Substitutions in a minibinder against an Endozoicomonas tetratricopeptide repeat protein

The starting design is an 89-residue minibinder that sits with its first helix and first strand against a tetratricopeptide repeat protein from Endozoicomonas. All structures and changes in binding described here are computed predictions, with nothing measured at the bench.

Target sequence: MKRLIPLLFAVLLTGCAGSGQIAYISPSILGGGSPYSDRSDAVGTLLDQAWNAMAEDELSRAGSALSRAMRISPTDPSVYYLMAQLRKEQGQYDQARELAGRALSLGPNHGLKRQLNAFLANLG

Starting design: MSESEFLKLVRITKKAVRIVRKELPELASPDWTVEALVKVMEGDGRKVEIAKRYITVGPDEVRANVDAPYSPSQYLGINLTFRKKPPPQ

This is the structural model for those sequences.
């Protein structure tokens, strides 16, 4: 193989694996924002509320917000994805897997599809 | 990083912020913002208790480092930076 790519790839993997993962958490997230803060629609507001409730370990409040979001938009893949996250937090792994599968069937965009596939892989 | 993993880091980081604010209550004022850099460390997370290691106080900036459990094989090094907002114009 005349590839220097495997050597460079190994160096990058070693660097990433050896230094651990680093996450930045912004002032807006720590101040009560969410990944859904830029959605201005009613479903987006409910997703923001549910995400923040889960970040405060208030799973009942998150469930209430997601139930309302489901009624407004029963075909929004983001609603099923966040519901899957809630079920995982509640230890209901089979339900989480089913909800993530439903989210995939609803035609999520490329970014959400990647997140859903990673979510399912982490469930085992 | 998955959103599920990020959400878990945010939850633990909010606890770390509360620990520092309990020690320095002025940091809870709206005059301050906070951000975090969180590193996932390899090690027995069951032996780690959530606790500050140090706080460095400056006039417009406070830095804190907080260790936290994450999983049986991992723990977190949480680097908090509190910044004082400039006065209103």

Binder strand 1 runs alongside a strand of the target, with A36, V38 and V40 making backbone hydrogen bonds to target I25, A23 and Q21, respectively. Nearby, binder E35 hydrogen-bonds to target Y24. Helix 1 lays F6, L7, V10 and T13 across a hydrophobic surface formed by target I25, I29, L30, W51, M54 and A55.

Polar contacts flank this patch. At the start of the helix, binder E3 hydrogen-bonds to target W51, and binder S4 to target K88. Further along, binder R11 forms a salt bridge with target E89 and a hydrogen bond to the backbone of target M54, while binder K14 and R18 pair with target E56. Each mutant is made from, and compared with, the best design so far, called the baseline.

1. L7I comes out about level with the starting design in the prediction. In helix 1, the leucine rests against target W51, M54 and A55, and the isoleucine keeps W51 and M54 but no longer reaches A55. The patch seems to accept either hydrophobic shape, and with nothing gained, leucine stays.

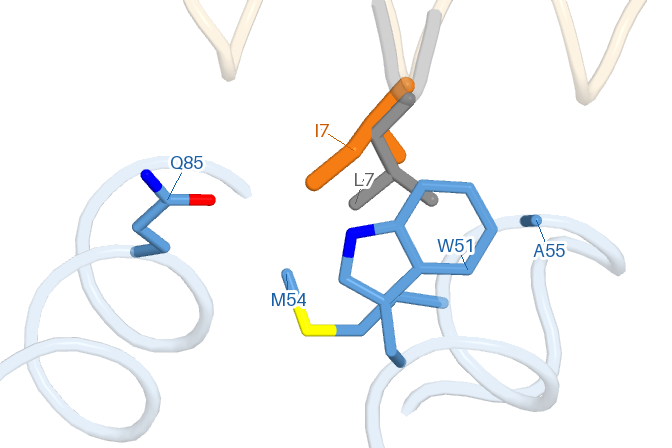
L7I beside target W51, M54, A55 and Q85, with the old side chain in gray, the new one in orange and target residues in blue. Dashes in these pictures mark polar contacts in a single prediction; the text counts only contacts that most of the models share.

2. M41Y comes out ahead in the prediction and becomes the baseline. Neither methionine nor tyrosine makes a lasting contact with the target from this position in strand 1. Over in helix 1, binder K14 gains packing against target L30, so the effect may be indirect, but the contacts do not show how the tyrosine helps.

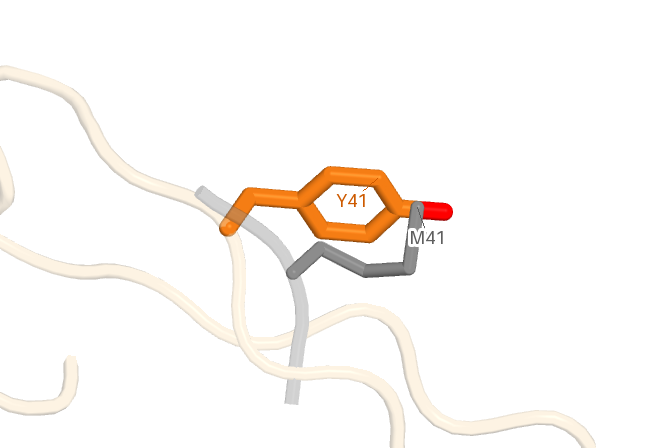
M41Y on the binder, with no target residue near enough to draw.

3. S4E is strongly disfavored by the calculation. In this baseline the serine, near the start of helix 1, only grazes target Y81, Q85, K88 and F119, and the glutamate finds no stable partner. The binder shifts, its F6 leaving target W51 and its L7 leaving target M54 and A55. That loss of hydrophobic packing probably accounts for the result, and the baseline is unchanged.

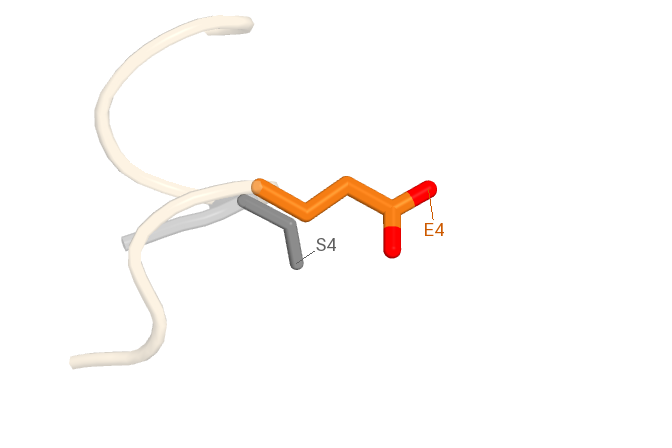
S4E, with the old binder superposed on the new pose and no target residue within drawing range.

4. A36L makes no appreciable difference to the prediction. The leucine keeps this strand position's backbone hydrogen bond to target I25 and adds side-chain packing on the same residue. The binder moves, bringing its S4 against target K88 and E89 and its L9 against target V11, while binder K14, L37 and V38 lose their packing on target L30, Y24 and I25, respectively. Gains and losses appear to cancel, and alanine is retained.

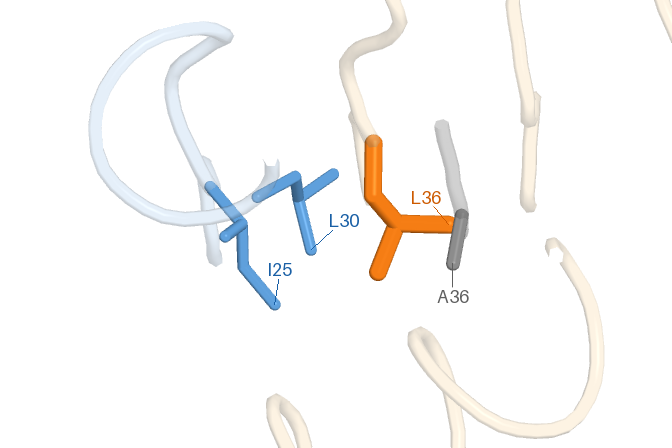
A36L with target I25 and L30.

5. L9K falls behind in the prediction and is dropped. Both side chains merely brush target A23 and I25 from helix 1, and the backbone hydrogen bond between binder V40 and target Q21 disappears. A charge may be unwelcome beside these nonpolar residues, or the leucine may support the binder's own fold, but such light contacts cannot settle the cause.

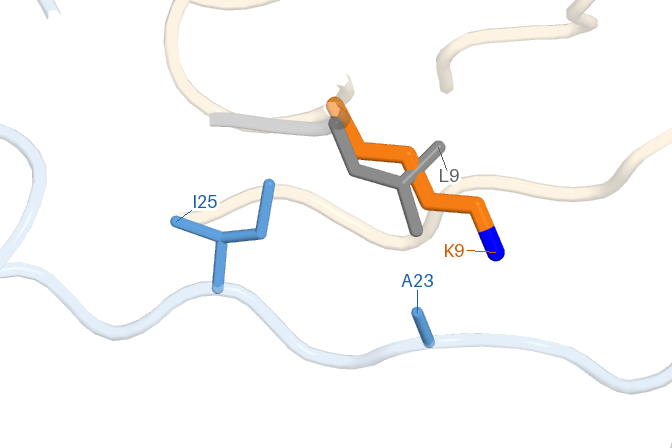
L9K with target A23 and I25.

6. E3D+L9Y+L37K+K39R is favored by the calculation, and all four substitutions join M41Y in the baseline. In helix 1, E3 had been contacting target Y36, Y81, Q85 and Q115, whereas the shorter aspartate simply hydrogen-bonds to Y81. Binder Y9 settles against target A23, which leucine only skimmed. On the strand, K37 keeps the leucine's contact with target I22 but gives up Y24, and R39 lies against I22 as the lysine did.

Elsewhere, binder F6, K14 and V40 lose their contacts with target I25, L30 and Q21, respectively, so the V40 hydrogen bond looks dispensable. The tyrosine's added packing is a plausible benefit, but no single substitution can be credited.

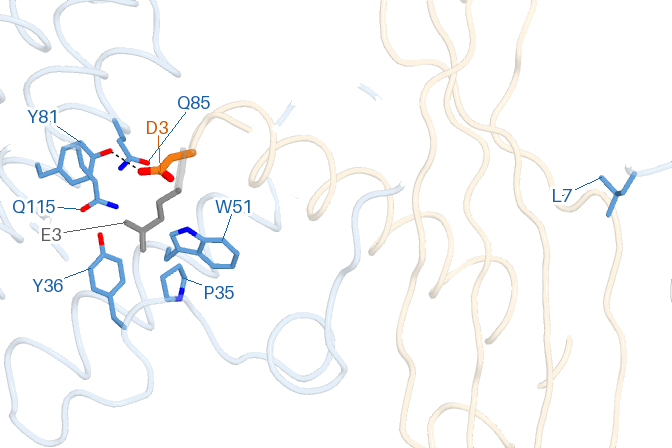
E3D among target residues including Y36, W51, Y81, Q85 and Q115.

7. A16H comes out far behind in the prediction. Neither residue engages the target from this site in helix 1, yet the binder repositions. Its V10 loses target W51 and its R11 loses the hydrogen bond to the target M54 backbone, although its F6 and K14 regain target I25 and L30. Perhaps the bulky ring disturbs how the helix fits against the rest of the binder. Alanine stays.

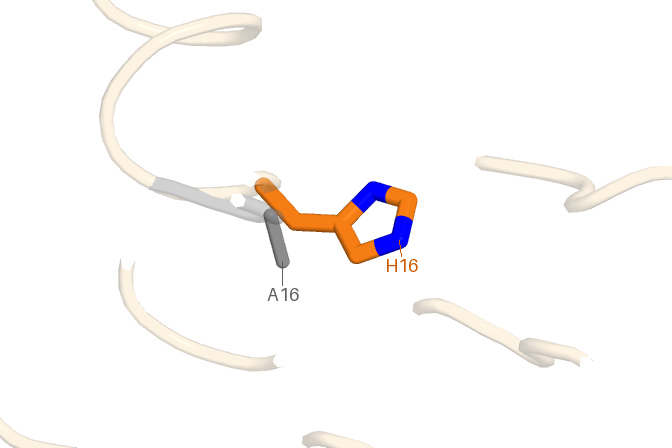
A16H, with the old binder overlaid on the new pose and no target residue close enough to show.

8. E5I+F6H+R11Y+K37E is heavily disfavored and is discarded. The calculation cannot place this mutant reliably, so only the old contacts can be read. Binder E5 has no regular partner, F6 lies on target W51, K37 lies on target I22, and R11 ties into target M54, A55, D57 and E89. Histidine makes the hydrophobic face more polar and tyrosine cannot form the salt bridge to E89. Either could be costly, but the four effects cannot be separated.

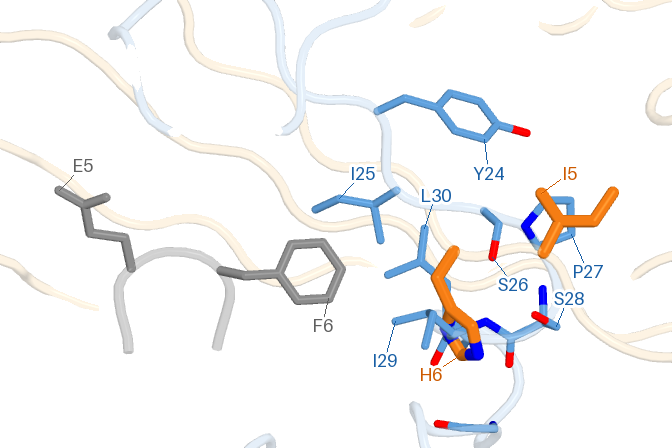
F6H and E5I, with the mutant laid onto the baseline pose near target Y24, I25, P27, I29 and L30.

9. D67R leaves the prediction essentially unchanged. The position is on binder strand 3, and neither side chain holds a contact with the target. Reversing a charge away from the interface seems to matter little, and the substitution is not carried forward.

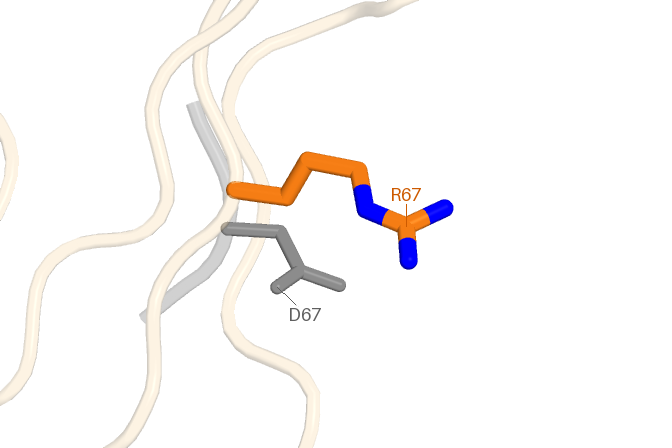
D67R on the binder, with no target residue in drawing range.

10. R11L+E35A+K37L+V40I lands well behind the baseline in the prediction. Binder L11 loses the arginine's whole network and only glances off target N52. On the strand, A35 still touches target Y24 and P27 but cannot hydrogen-bond to the tyrosine, L37 trades target I22 for Y24, and I40 meets target G20 and Q21, restoring the backbone bond to Q21.

The binder also shifts, and despite new contacts elsewhere, its D3, F6 and L7 separate from target Y81, W51 and M54, respectively. The lost polar interactions at positions 11 and 35 are likely contributors, though neither is isolated here. None of the substitutions is kept.

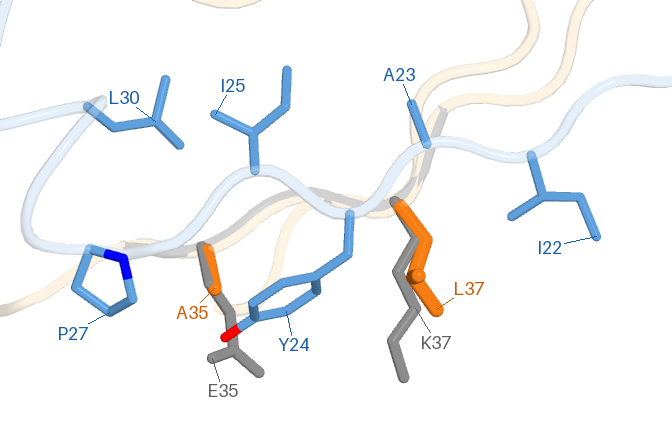
E35A and K37L near target I22, Y24 and P27, with the old binder superposed on the new pose.

11. S4E, now made on the baseline from mutant 6, comes out ahead in the prediction and is adopted. Here the serine already hydrogen-bonds to target K88. Glutamate turns that into a salt bridge and packs against both K88 and target F119, while binder D3 leaves target Y81 for packing and a backbone hydrogen bond with target Q115.

The same substitution falls far behind in mutant 3, so its effect depends on the surrounding sequence. Having aspartate instead of glutamate next door may let E4 reach the lysine without displacing the helix, although the two backgrounds also differ at positions 9, 37 and 39.

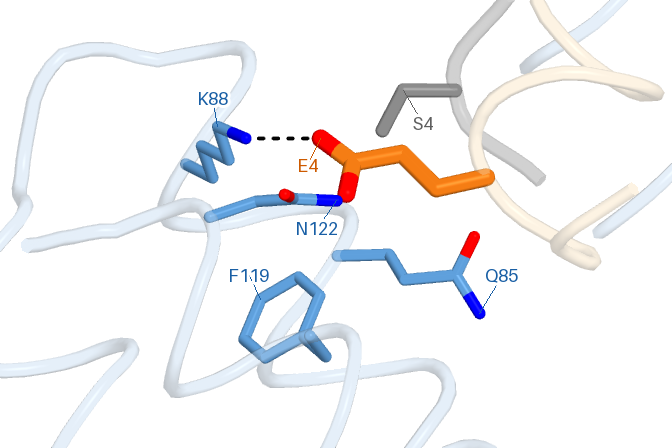
S4E with target Q85, K88, F119 and N122.

12. E35V is disfavored by a wide margin in the calculation. The strand 1 glutamate hydrogen-bonds to target Y24 and lies against both Y24 and P27. Valine keeps only P27, and new packing of binder K37 on target Y24 does not make up the difference. As a lone substitution, this is good evidence that the site prefers a longer, polar side chain able to engage the tyrosine. Glutamate remains.

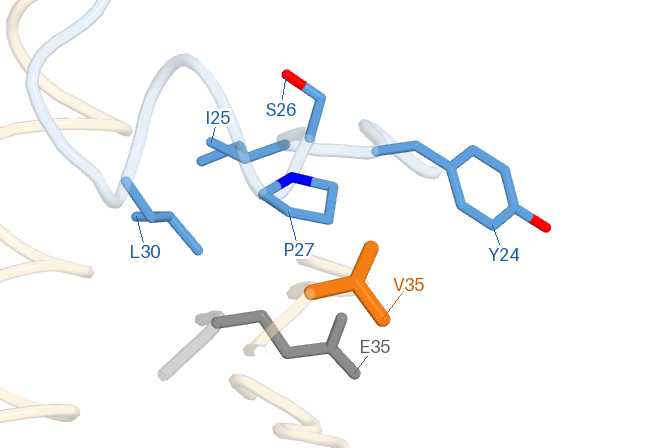
E35V with target Y24, I25, S26, P27 and L30.

13. D3N+E4W+Y9H+E35A trails far behind in the prediction and is set aside. The binder moves, and although its F6 picks up target I25, N3 and W4 hold none of the former contacts with target Y81, Q115, K88 and F119. Binder H9 only skims target A23 and I25, and A35 again lacks the hydrogen bond to target Y24. That last loss fits mutant 12, but removing the acidic pair from the helix may contribute too.

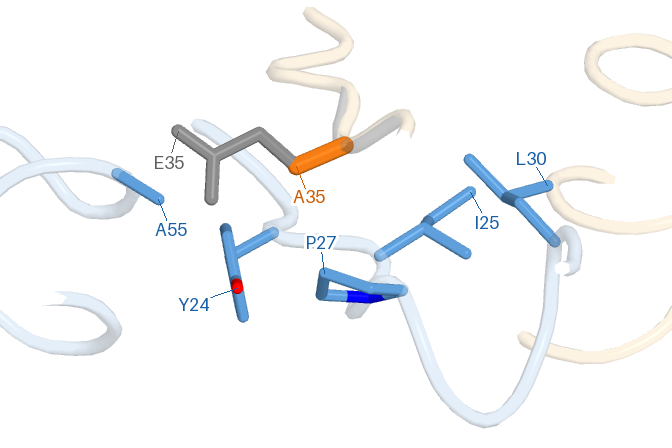
E35A near target Y24, I25, P27 and L30, with the old binder overlaid on the new pose.

14. E4G+E35N+A36L+R39K is sharply disfavored by the calculation, which finds no dependable placement for it. Glycine removes the salt bridge to target K88 and tends to loosen a helix. Asparagine may be too short to reach target Y24, and lysine may not reproduce the hydrogen bond that R39 now makes to the target G20 backbone. A36L alone is neutral on an earlier baseline, which points tentatively to the other substitutions or their combination. The baseline stands.

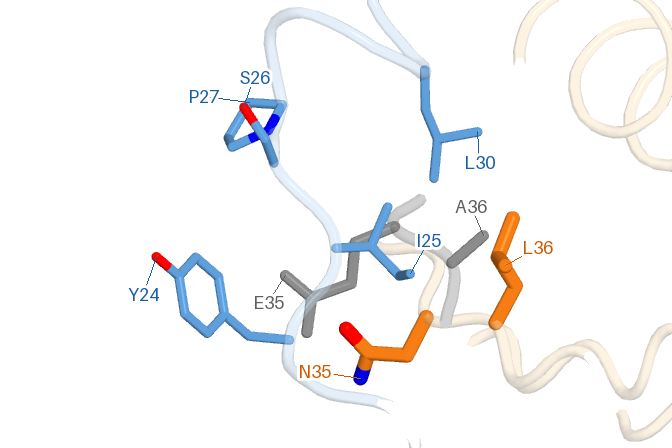
A36L and E35N with target Y24, I25, S26, P27 and L30.

15. Y41R is neither favored nor disfavored by the calculation, so tyrosine stays. Like methionine and tyrosine before it, arginine forms no persistent target contact from this strand position. Whatever M41Y provides therefore seems not to require an aromatic ring, at least in this background.

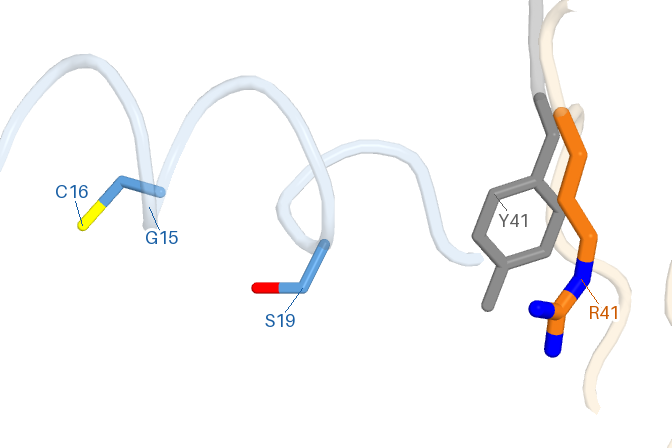
Y41R with target G15, C16 and S19.

16. S2F+E4M+L7N+R11N comes out a long way behind in the prediction, with no trustworthy pose, and is not kept. Binder S2, in the loop before helix 1, only brushes target Q115, but the other three positions are closely engaged. Methionine cannot pair with target K88, N7 brings an amide to the hydrophobic patch of target W51, M54 and A55, and N11 lacks the charge and reach for the salt bridges to target D57 and E89. The damage may well be shared among them.

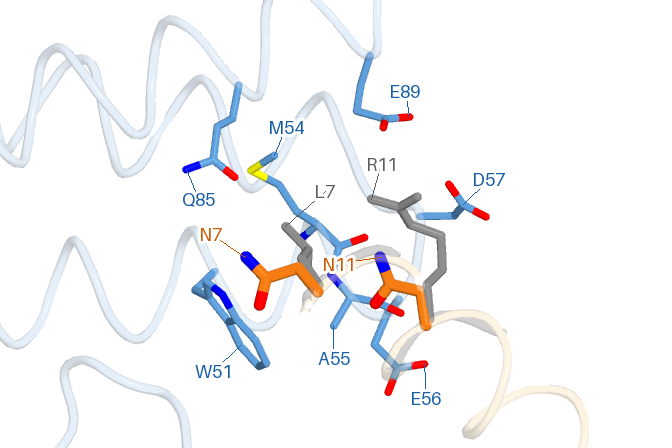
R11N and L7N, with the mutant laid onto the baseline pose near target W51, M54, A55, D57 and E89.

The best design overall is mutant 11, which carries E3D+S4E+L9Y+L37K+K39R+M41Y. It comes out far ahead of the starting design in the prediction, and its interface is modelled with confidence.

Final design: MSDEEFLKYVRITKKAVRIVRKELPELASPDWTVEAKVRVYEGDGRKVEIAKRYITVGPDEVRANVDAPYSPSQYLGINLTFRKKPPPQ

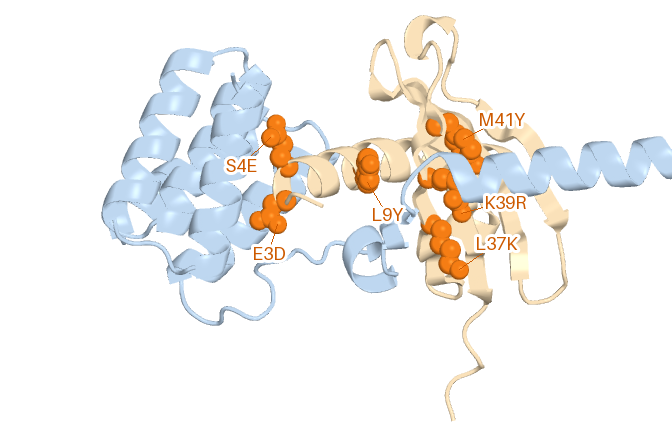
The whole final complex, with the target in pale blue, the binder in pale orange and side chains that differ from the start as orange spheres.

The predictions favor a binder that pairs a strand with the target and covers the neighboring hydrophobic patch with a helix. On the strand, the backbones of binder A36 and V38 bond to target I25 and A23, and long side chains at 37 and 39 lie over target I22. Glutamate at 35, engaging target Y24, is the clearest side-chain preference, since every mutant that replaces it falls far behind.

On the helix, the favored design has nonpolar residues at 6, 7 and 10 around target W51, with leucine or isoleucine acceptable at 7, and a tyrosine at 9 against target A23. Complementary charges lie on either side. Binder R11, K14, K15 and R18 meet the acidic group of target E56, D57 and E89, while binder E4 meets target K88, a gain seen only in the background containing D3, Y9, K37 and R39.

The calculations argue against lysine at binder position 9 and histidine in place of the small alanine at 16. They also disfavor polar residues at 6 or 7 and the loss of R11, though that evidence comes only from combined substitutions.